The site on this chalcone isomerase family protein from Endozoicomonas posed a problem of mixed chemistry. Its strands displayed valines and phenylalanines, which favor nonpolar company, close to lysine, arginine and loop aspartates, which are costly to strip of water without a polar partner. A binder had to accommodate both kinds of surface.

The target sequence was: MCSNTKFDYNSGFWDIYEAQLKTPSGHYDVVDKPVDTDLALLIDYRRKISKKRLLSATEEQWVHLGVSREDRKRWIQELSKIWKGVREGDRLVFVLSASGGRFFFGRQFLGSIDDLTLARAFMDIWLSERTAYPKLRKQLIGE

The starting binder, a nanobody, was: EVQLVESGGGLVQAGGSLRLSCVASGITIGYFSMAWYRQPPGNERDWVATIGSFGTYYADSVKGRFTVSRDNAKNTLYLQMNSLEPEDTATYYCWDLFYDIWGQGTLVTVSS

A model of the two together, with the target as the first chain:
Amino acid sequence: MCSNTKFDYNSGFWDIYEAQLKTPSGHYDVVDKPVDTDLALLIDYRRKISKKRLLSATEEQWVHLGVSREDRKRWIQELSKIWKGVREGDRLVFVLSASGGRFFFGRQFLGSIDDLTLARAFMDIWLSERTAYPKLRKQLIGE
Amino acid sequence: EVQLVESGGGLVQAGGSLRLSCVASGITIGYFSMAWYRQPPGNERDWVATIGSFGTYYADSVKGRFTVSRDNAKNTLYLQMNSLEPEDTATYYCWDLFYDIWGQGTLVTVSS
């Protein structure tokens, strides 16, 4: 078991999901550059969330991180081809590798993104030092 | 059924070599990172080596002595261990990042 931590994300009055970050060594702080190691992000949803809301929440986080409008439009289009809405108890898994990213529902493959810049930007929602969720980030990386 | 099965452990004298194997079934390896860990008697499980899409990585204690590799056609992960020392005595486990599963382990004993 090579996971750093679990954390309940709570936005306001509702539990939304639990998240885990898995690394091959069981540590994240040994590698300051996420692109230099394979990562798996596991998101266990605690409630039903529509595809549209998942996409808009993702874009909101990219706005926060300073991603350009052109990139956000293109990247949301890419995710829209892959993602579905989620229900309570669903697990979305994102695997970042040197070839880009792959999304899974549980163990079922949903689709891949070959654009490594997009794949990194998605992971940065949680792992950037500028993340909107600094408490969650600390827990994911084992601080 | 998804399984990882380690083999190749045994008793070896210091300075010797062993090659460990981890055969996967019910999954296809090669898409995700895999790692070797070891648990010395009475101690915590420690990371040893990783093979993934960015290459191979090693714990400082084994660098230059151990080599991780995989043969995707045989669905098998390997750990070549050279210049073994008594401190390398442990049960060795393989692990897969995506499936988050462990094998049962294979015991390596290095005698002085």

Residues are numbered sequentially along each chain, not by an antibody scheme. However plausible they seem, the structures and binding effects described here were predicted, not measured.

At the start, the binder's Phe32 in CDR1 and Phe98 in CDR3 shared a nonpolar patch formed by target Val93, Val95 and Phe104. Binder Ser33 and Ser53 hydrogen-bonded to target Asp38, and binder Asp100 paired with target Lys22. Each mutant was made from the running best, initially this design, and compared with it.

F32V+L97P made the modelled interaction far weaker, and no reliable pose emerged. Binder Phe32 had rested against target Val95 and Phe104, while Leu97 in CDR3 had touched target Lys22, Thr23, Asp38 and Ala40. Valine offers less reach and proline restricts the backbone, but the two effects could not be separated.

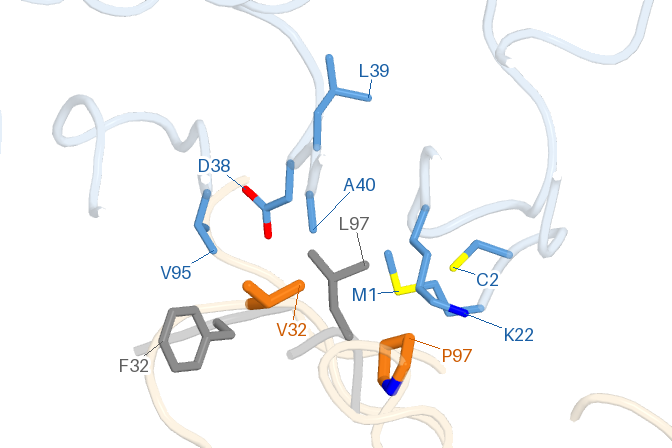
F32V+L97P near target Lys22, Asp38, Ala40 and Val95, with old side chains gray, new ones orange and target residues blue. Dashes in these pictures mark polar contacts in a single prediction; the description keeps to bonds found in a majority of the models.

With S33H, the modelled interaction was essentially unchanged. Binder Ser33 had touched target Pro24 and hydrogen-bonded to Asp38; histidine lay against Asp38 and Leu39 without that bond. Binder Tyr37 lost its hydrogen bonds to the target backbone, while Trp47 and Thr50 gained bonds to the backbone of target Pro24. These exchanges may have cancelled out, and the serine stayed.

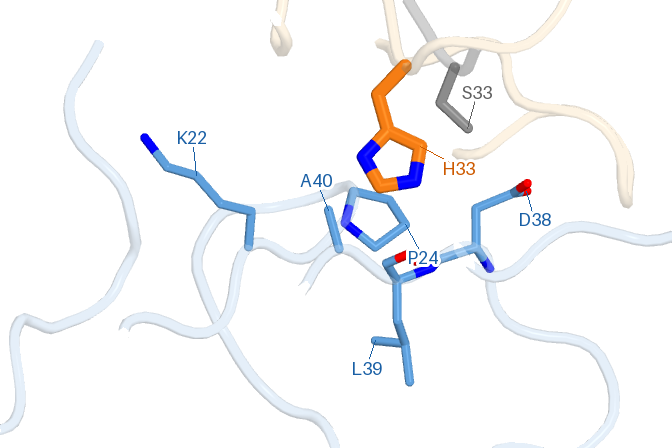
S33H beside target Pro24, Asp38 and Leu39.

F98W weakened the modelled interaction. Binder Phe98 had nestled against target Val93, Phe104 and Arg107, whereas the tryptophan mutant could not be placed with confidence. The larger indole may have fitted poorly there despite being aromatic.

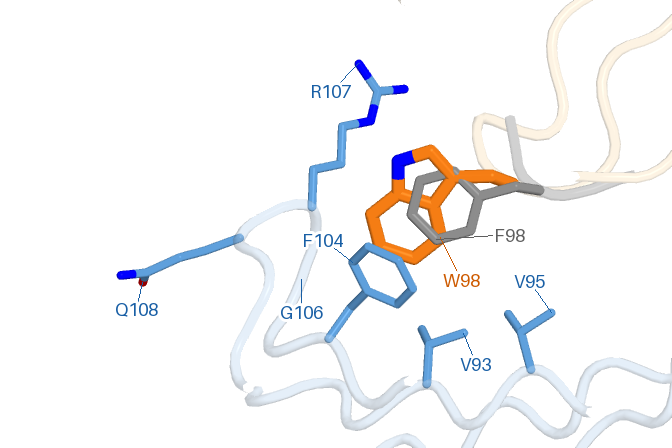
F98W near target Val93, Val95, Phe104 and Arg107.

The modelled interaction became much weaker with L97Y+F98M. These neighboring CDR3 residues had spanned the target from Lys22 and Asp38 across to Val93 and Phe104. A bulky phenol replaced the leucine and a flexible chain replaced the phenyl ring; with no dependable pose, either could have been responsible.

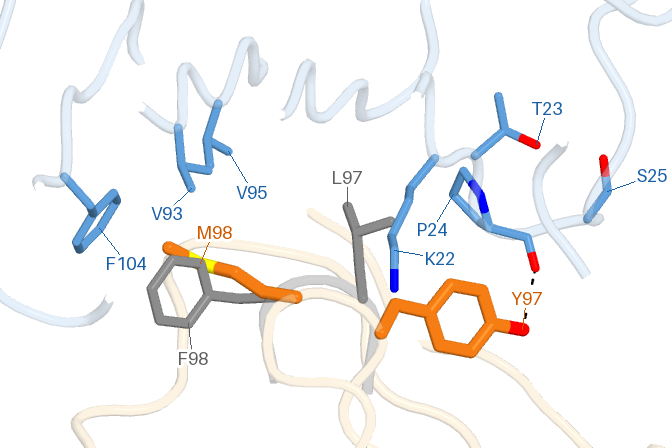
L97Y+F98M with target Lys22, Thr23, Val93 and Phe104.

G52L+F98W also left the modelled interaction far weaker, and the binder's position uncertain. Gly52 in CDR2 had only grazed target Asp38. Since F98W alone had cost less, the leucine probably added a penalty, perhaps by crowding the aspartate or straining a loop that relied on glycine's flexibility.

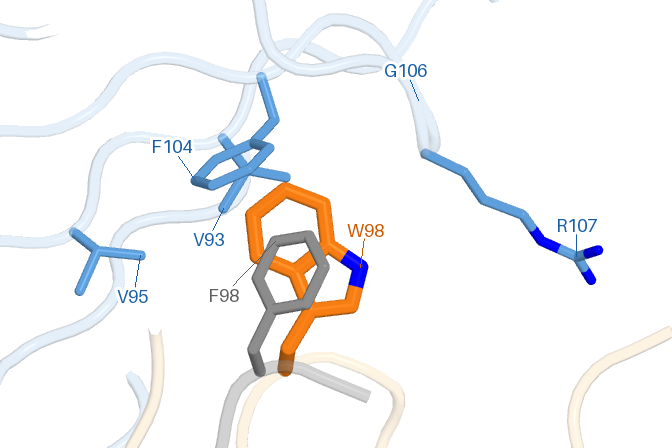
The F98W mutation of G52L+F98W, near target Val93, Phe104 and Arg107.

T50M was enough by itself to weaken the modelled interaction greatly. Binder Thr50, in CDR2, had sat against target Pro24, and methionine yielded no trustworthy arrangement. A long side chain may have lacked room where a short, branched one had fitted.

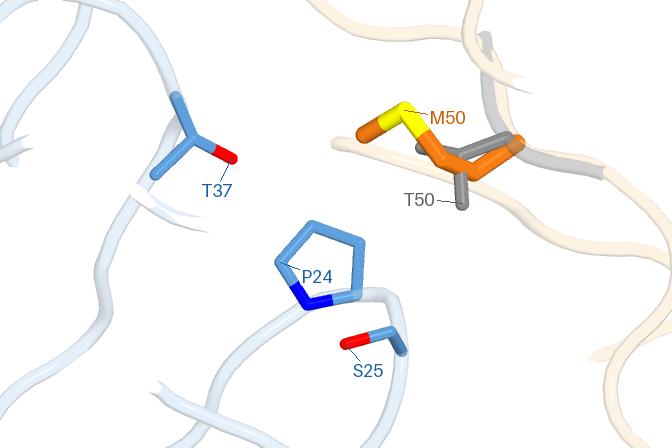
T50M beside target Pro24, Ser25 and Thr37.

Y99P strengthened the modelled interaction. Tyr99 in CDR3 had leaned on target Arg107 and bonded to it through the backbone; proline kept the contact but lost the hydrogen bond. Meanwhile, binder Ser33 gained a backbone bond to target Asp38, and binder Phe98 reached target Val95. Proline's ring may have held CDR3 in a shape that seated these residues better. This mutant became the running best.

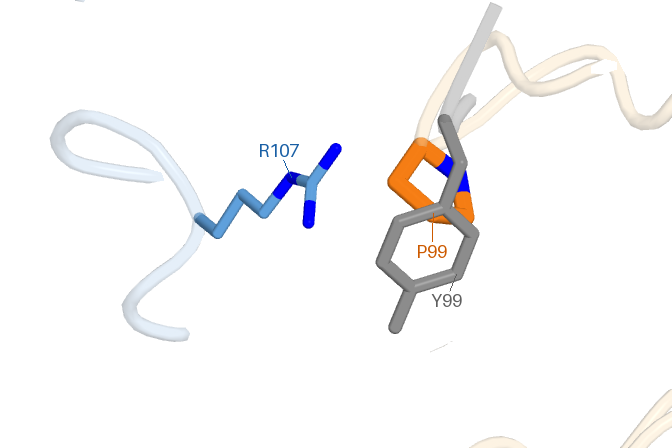
Y99P next to target Arg107.

F32W+F98V produced a far weaker modelled interaction. In the running best, binder Phe32 touched target Val95, Arg102 and Phe104, and binder Phe98 touched Val93, Val95 and Phe104. Their replacements retained only Phe104, and hydrogen bonds around target Pro24 were rearranged. Enlarging one side chain while shrinking the other apparently failed to preserve coverage of the target's valines, though neither mutation was isolated.

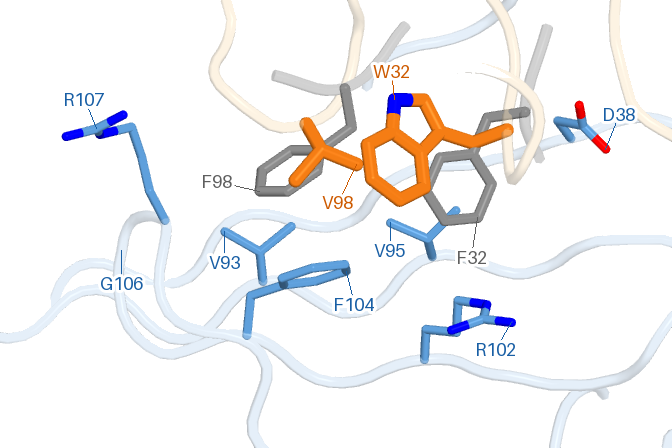
F32W+F98V among target Val93, Val95, Arg102 and Phe104.

The modelled interaction weakened with L97I. Like leucine, the binder's isoleucine touched target Lys22, Asp38, Leu39 and Ala40, but it traded Thr23 for Pro24. So small a change in contacts hardly explained the loss; branching closer to the backbone may have suited the loop less well.

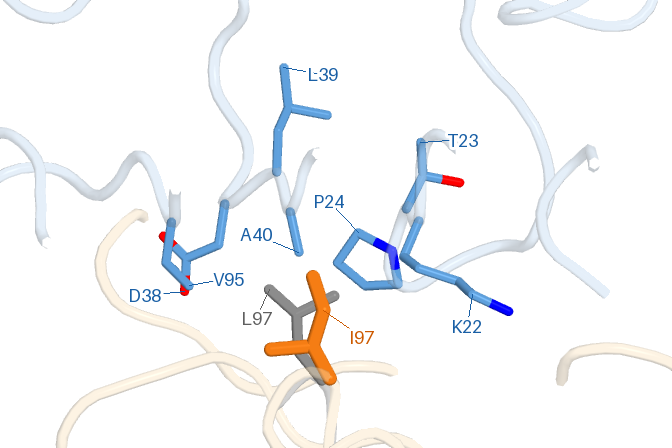
L97I with target Lys22, Thr23, Pro24, Asp38 and Ala40.

D100R made the modelled interaction much weaker and left no credible pose. Asp100 in CDR3 had formed a salt bridge with target Lys22. Reversing the charge removed that pairing and presumably introduced repulsion from the lysine and nearby target Arg91.

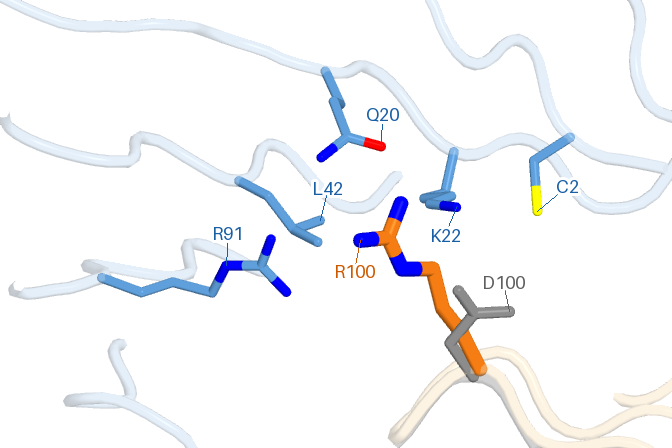
D100R, laid onto the earlier design's pose, near target Lys22, Leu42 and Arg91.

S53D gave a weaker modelled interaction. Ser53 in CDR2 had bonded to target Asp38 through both backbone and side chain, and to the backbone of target Ala98. Aspartate kept the backbone bond to Asp38 and found new partners in target Ser97 and Ser99, but lost the side-chain bond to Asp38; binder Ser33 also lost its backbone bond to that residue. Replacing a hydroxyl donor with a negative charge beside another carboxylate probably outweighed the added bonds.

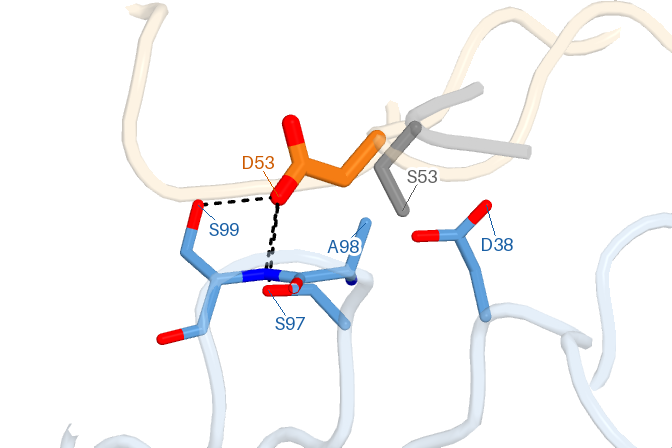
S53D among target Asp38, Ser97, Ala98 and Ser99.

With D100E, the modelled interaction grew stronger. The binder's glutamate touched target Lys22 and formed a salt bridge with it, just as aspartate had, so the contacts alone did not account for the gain. An extra methylene may have let the charges meet with less strain. The mutation joined Y99P in the running best.

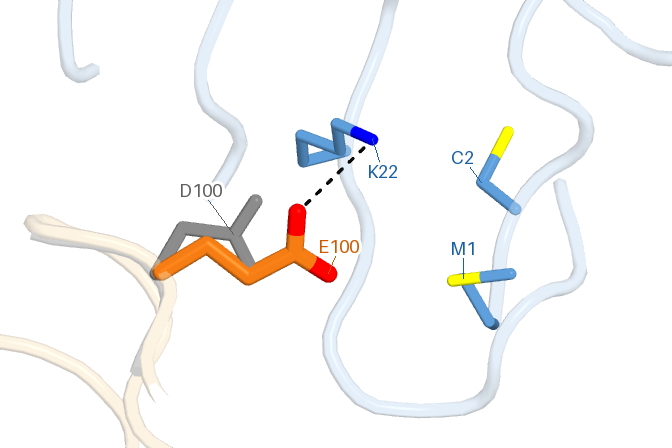
D100E near target Met1, Cys2 and Lys22.

S53I+F54V weakened the modelled interaction sharply, with no well-defined pose. Beside the hydrogen-bonding Ser53, binder Phe54 had covered target Asp36, Thr37, Asp38, Ser97 and Ala98. Isoleucine has no hydroxyl to offer Asp38, and valine cannot cover as much loop surface as a phenyl ring, so either mutation could have contributed.

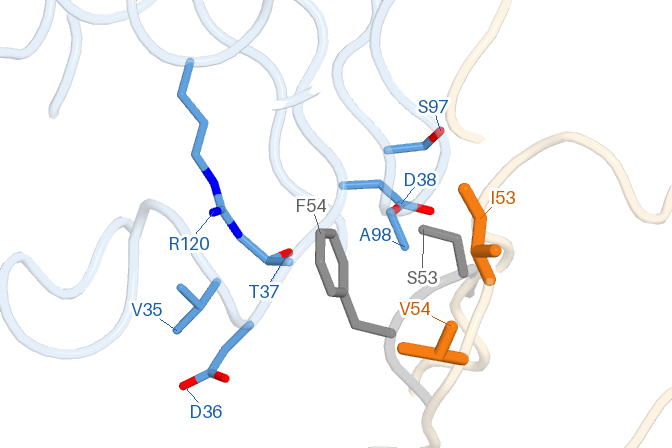
S53I+F54V, laid onto the earlier design's pose, near target Asp36, Thr37, Asp38 and Ala98.

A far weaker modelled interaction likewise followed S53E+F54I, and the docking was again unresolved. Glutamate put a negative charge where the binder's serine had bonded to target Asp38, while isoleucine removed the ring that had lain across the target's loops. The result echoed S53D without showing how much each mutation cost.

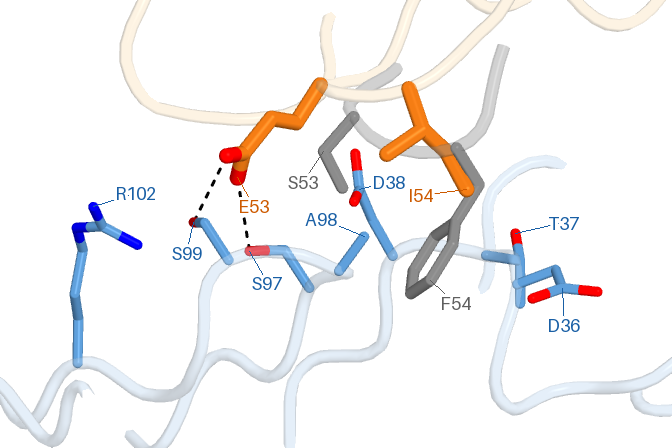
S53E+F54I near target Asp36, Asp38, Ser97 and Ala98.

F98Y left the modelled interaction about as strong as before. The binder's tyrosine preserved phenylalanine's contacts with target Val93, Val95 and Phe104 and added a hydrogen bond to the backbone of target Gly106. That bond may only have repaid the cost of taking the hydroxyl out of water. Phenylalanine was retained.

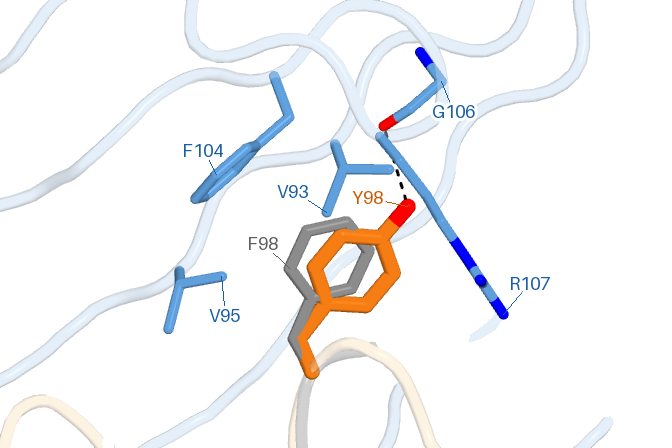
F98Y with target Val93, Val95, Phe104 and Gly106.

P99L made the modelled interaction far weaker. Whereas the binder's proline had touched target Arg107, leucine moved onto target Val93 and Phe104, and the pose shifted. Binder Phe32 lost target Arg102, and binder Ser33 lost its close fit and backbone bond to target Asp38. Leucine suited the nonpolar patch chemically, but reaching it seemed to unsettle the surrounding interface.

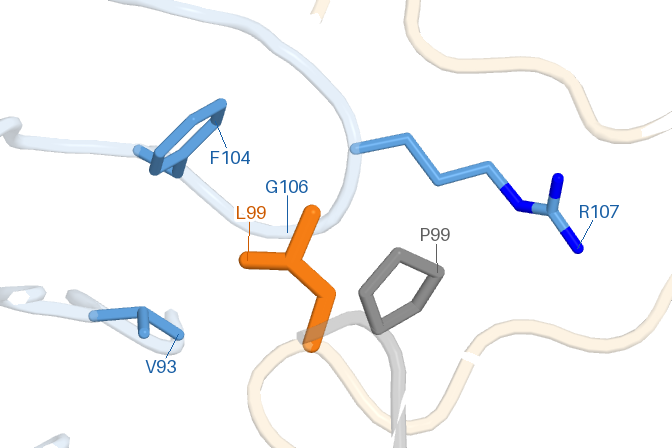
P99L near target Val93, Phe104 and Arg107.

F32T+P99L strengthened the modelled interaction and became the running best. Binder Leu99 again left target Arg107 for Val93 and Phe104 in a shifted pose, while Thr32 made no persistent contact in place of phenylalanine's with target Val95, Arg102 and Phe104. Binder Ser33 lost its bonds to target Asp38, but Tyr31 gained target Phe109, and Tyr57 gained target Pro24 and Ser25. Because P99L alone had been so costly, F32T made the difference in this background, perhaps by clearing room for CDR3 to settle over the patch. F32T was never tried alone.

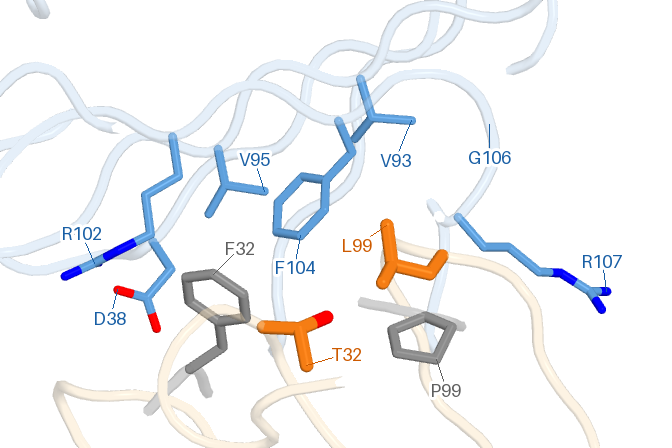
F32T+P99L among target Val93, Val95, Arg102, Phe104 and Arg107.

The best design overall thus carried F32T+Y99L+D100E. Its modelled interaction was far stronger than that of the start, and its interface was predicted with confidence.

Its sequence was: EVQLVESGGGLVQAGGSLRLSCVASGITIGYTSMAWYRQPPGNERDWVATIGSFGTYYADSVKGRFTVSRDNAKNTLYLQMNSLEPEDTATYYCWDLFLEIWGQGTLVTVSS

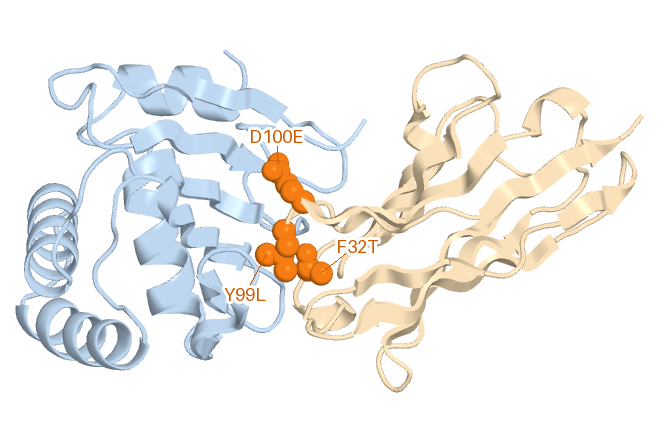
The whole final complex, with the target pale blue, the binder pale orange and side chains that differ from the start as orange spheres.

For this target, the predictions favored a CDR3 with nonpolar side chains followed by an acidic one. In the final pose, binder Leu97 lay against target Cys2 and Lys22. Binder Phe98 had moved into much of that leucine's former place, touching target Lys22 through Pro24, Asp38 through Ala40, and Val95. Binder Leu99 covered target Val93 and Phe104, and Glu100 formed salt bridges with target Lys22 and Arg91 and a backbone bond to Arg107. In CDR2, the favored arrangement kept a compact Thr50 against target Pro24, the Ser53 hydroxyl bonded to target Asp38, and the Phe54 ring over target Asp36, Thr37, Asp38 and Ala98.

The models disfavored a positive charge at binder position 100, an acid at 53, methionine at 50, isoleucine at 97 and tryptophan at 98, and tolerated histidine at 33 and tyrosine at 98, although all were tried before the pose shifted. Binder positions 32 and 99 were best chosen together: the predictions favored proline at 99 while Phe32 remained, and leucine there only when paired with the smaller threonine at 32.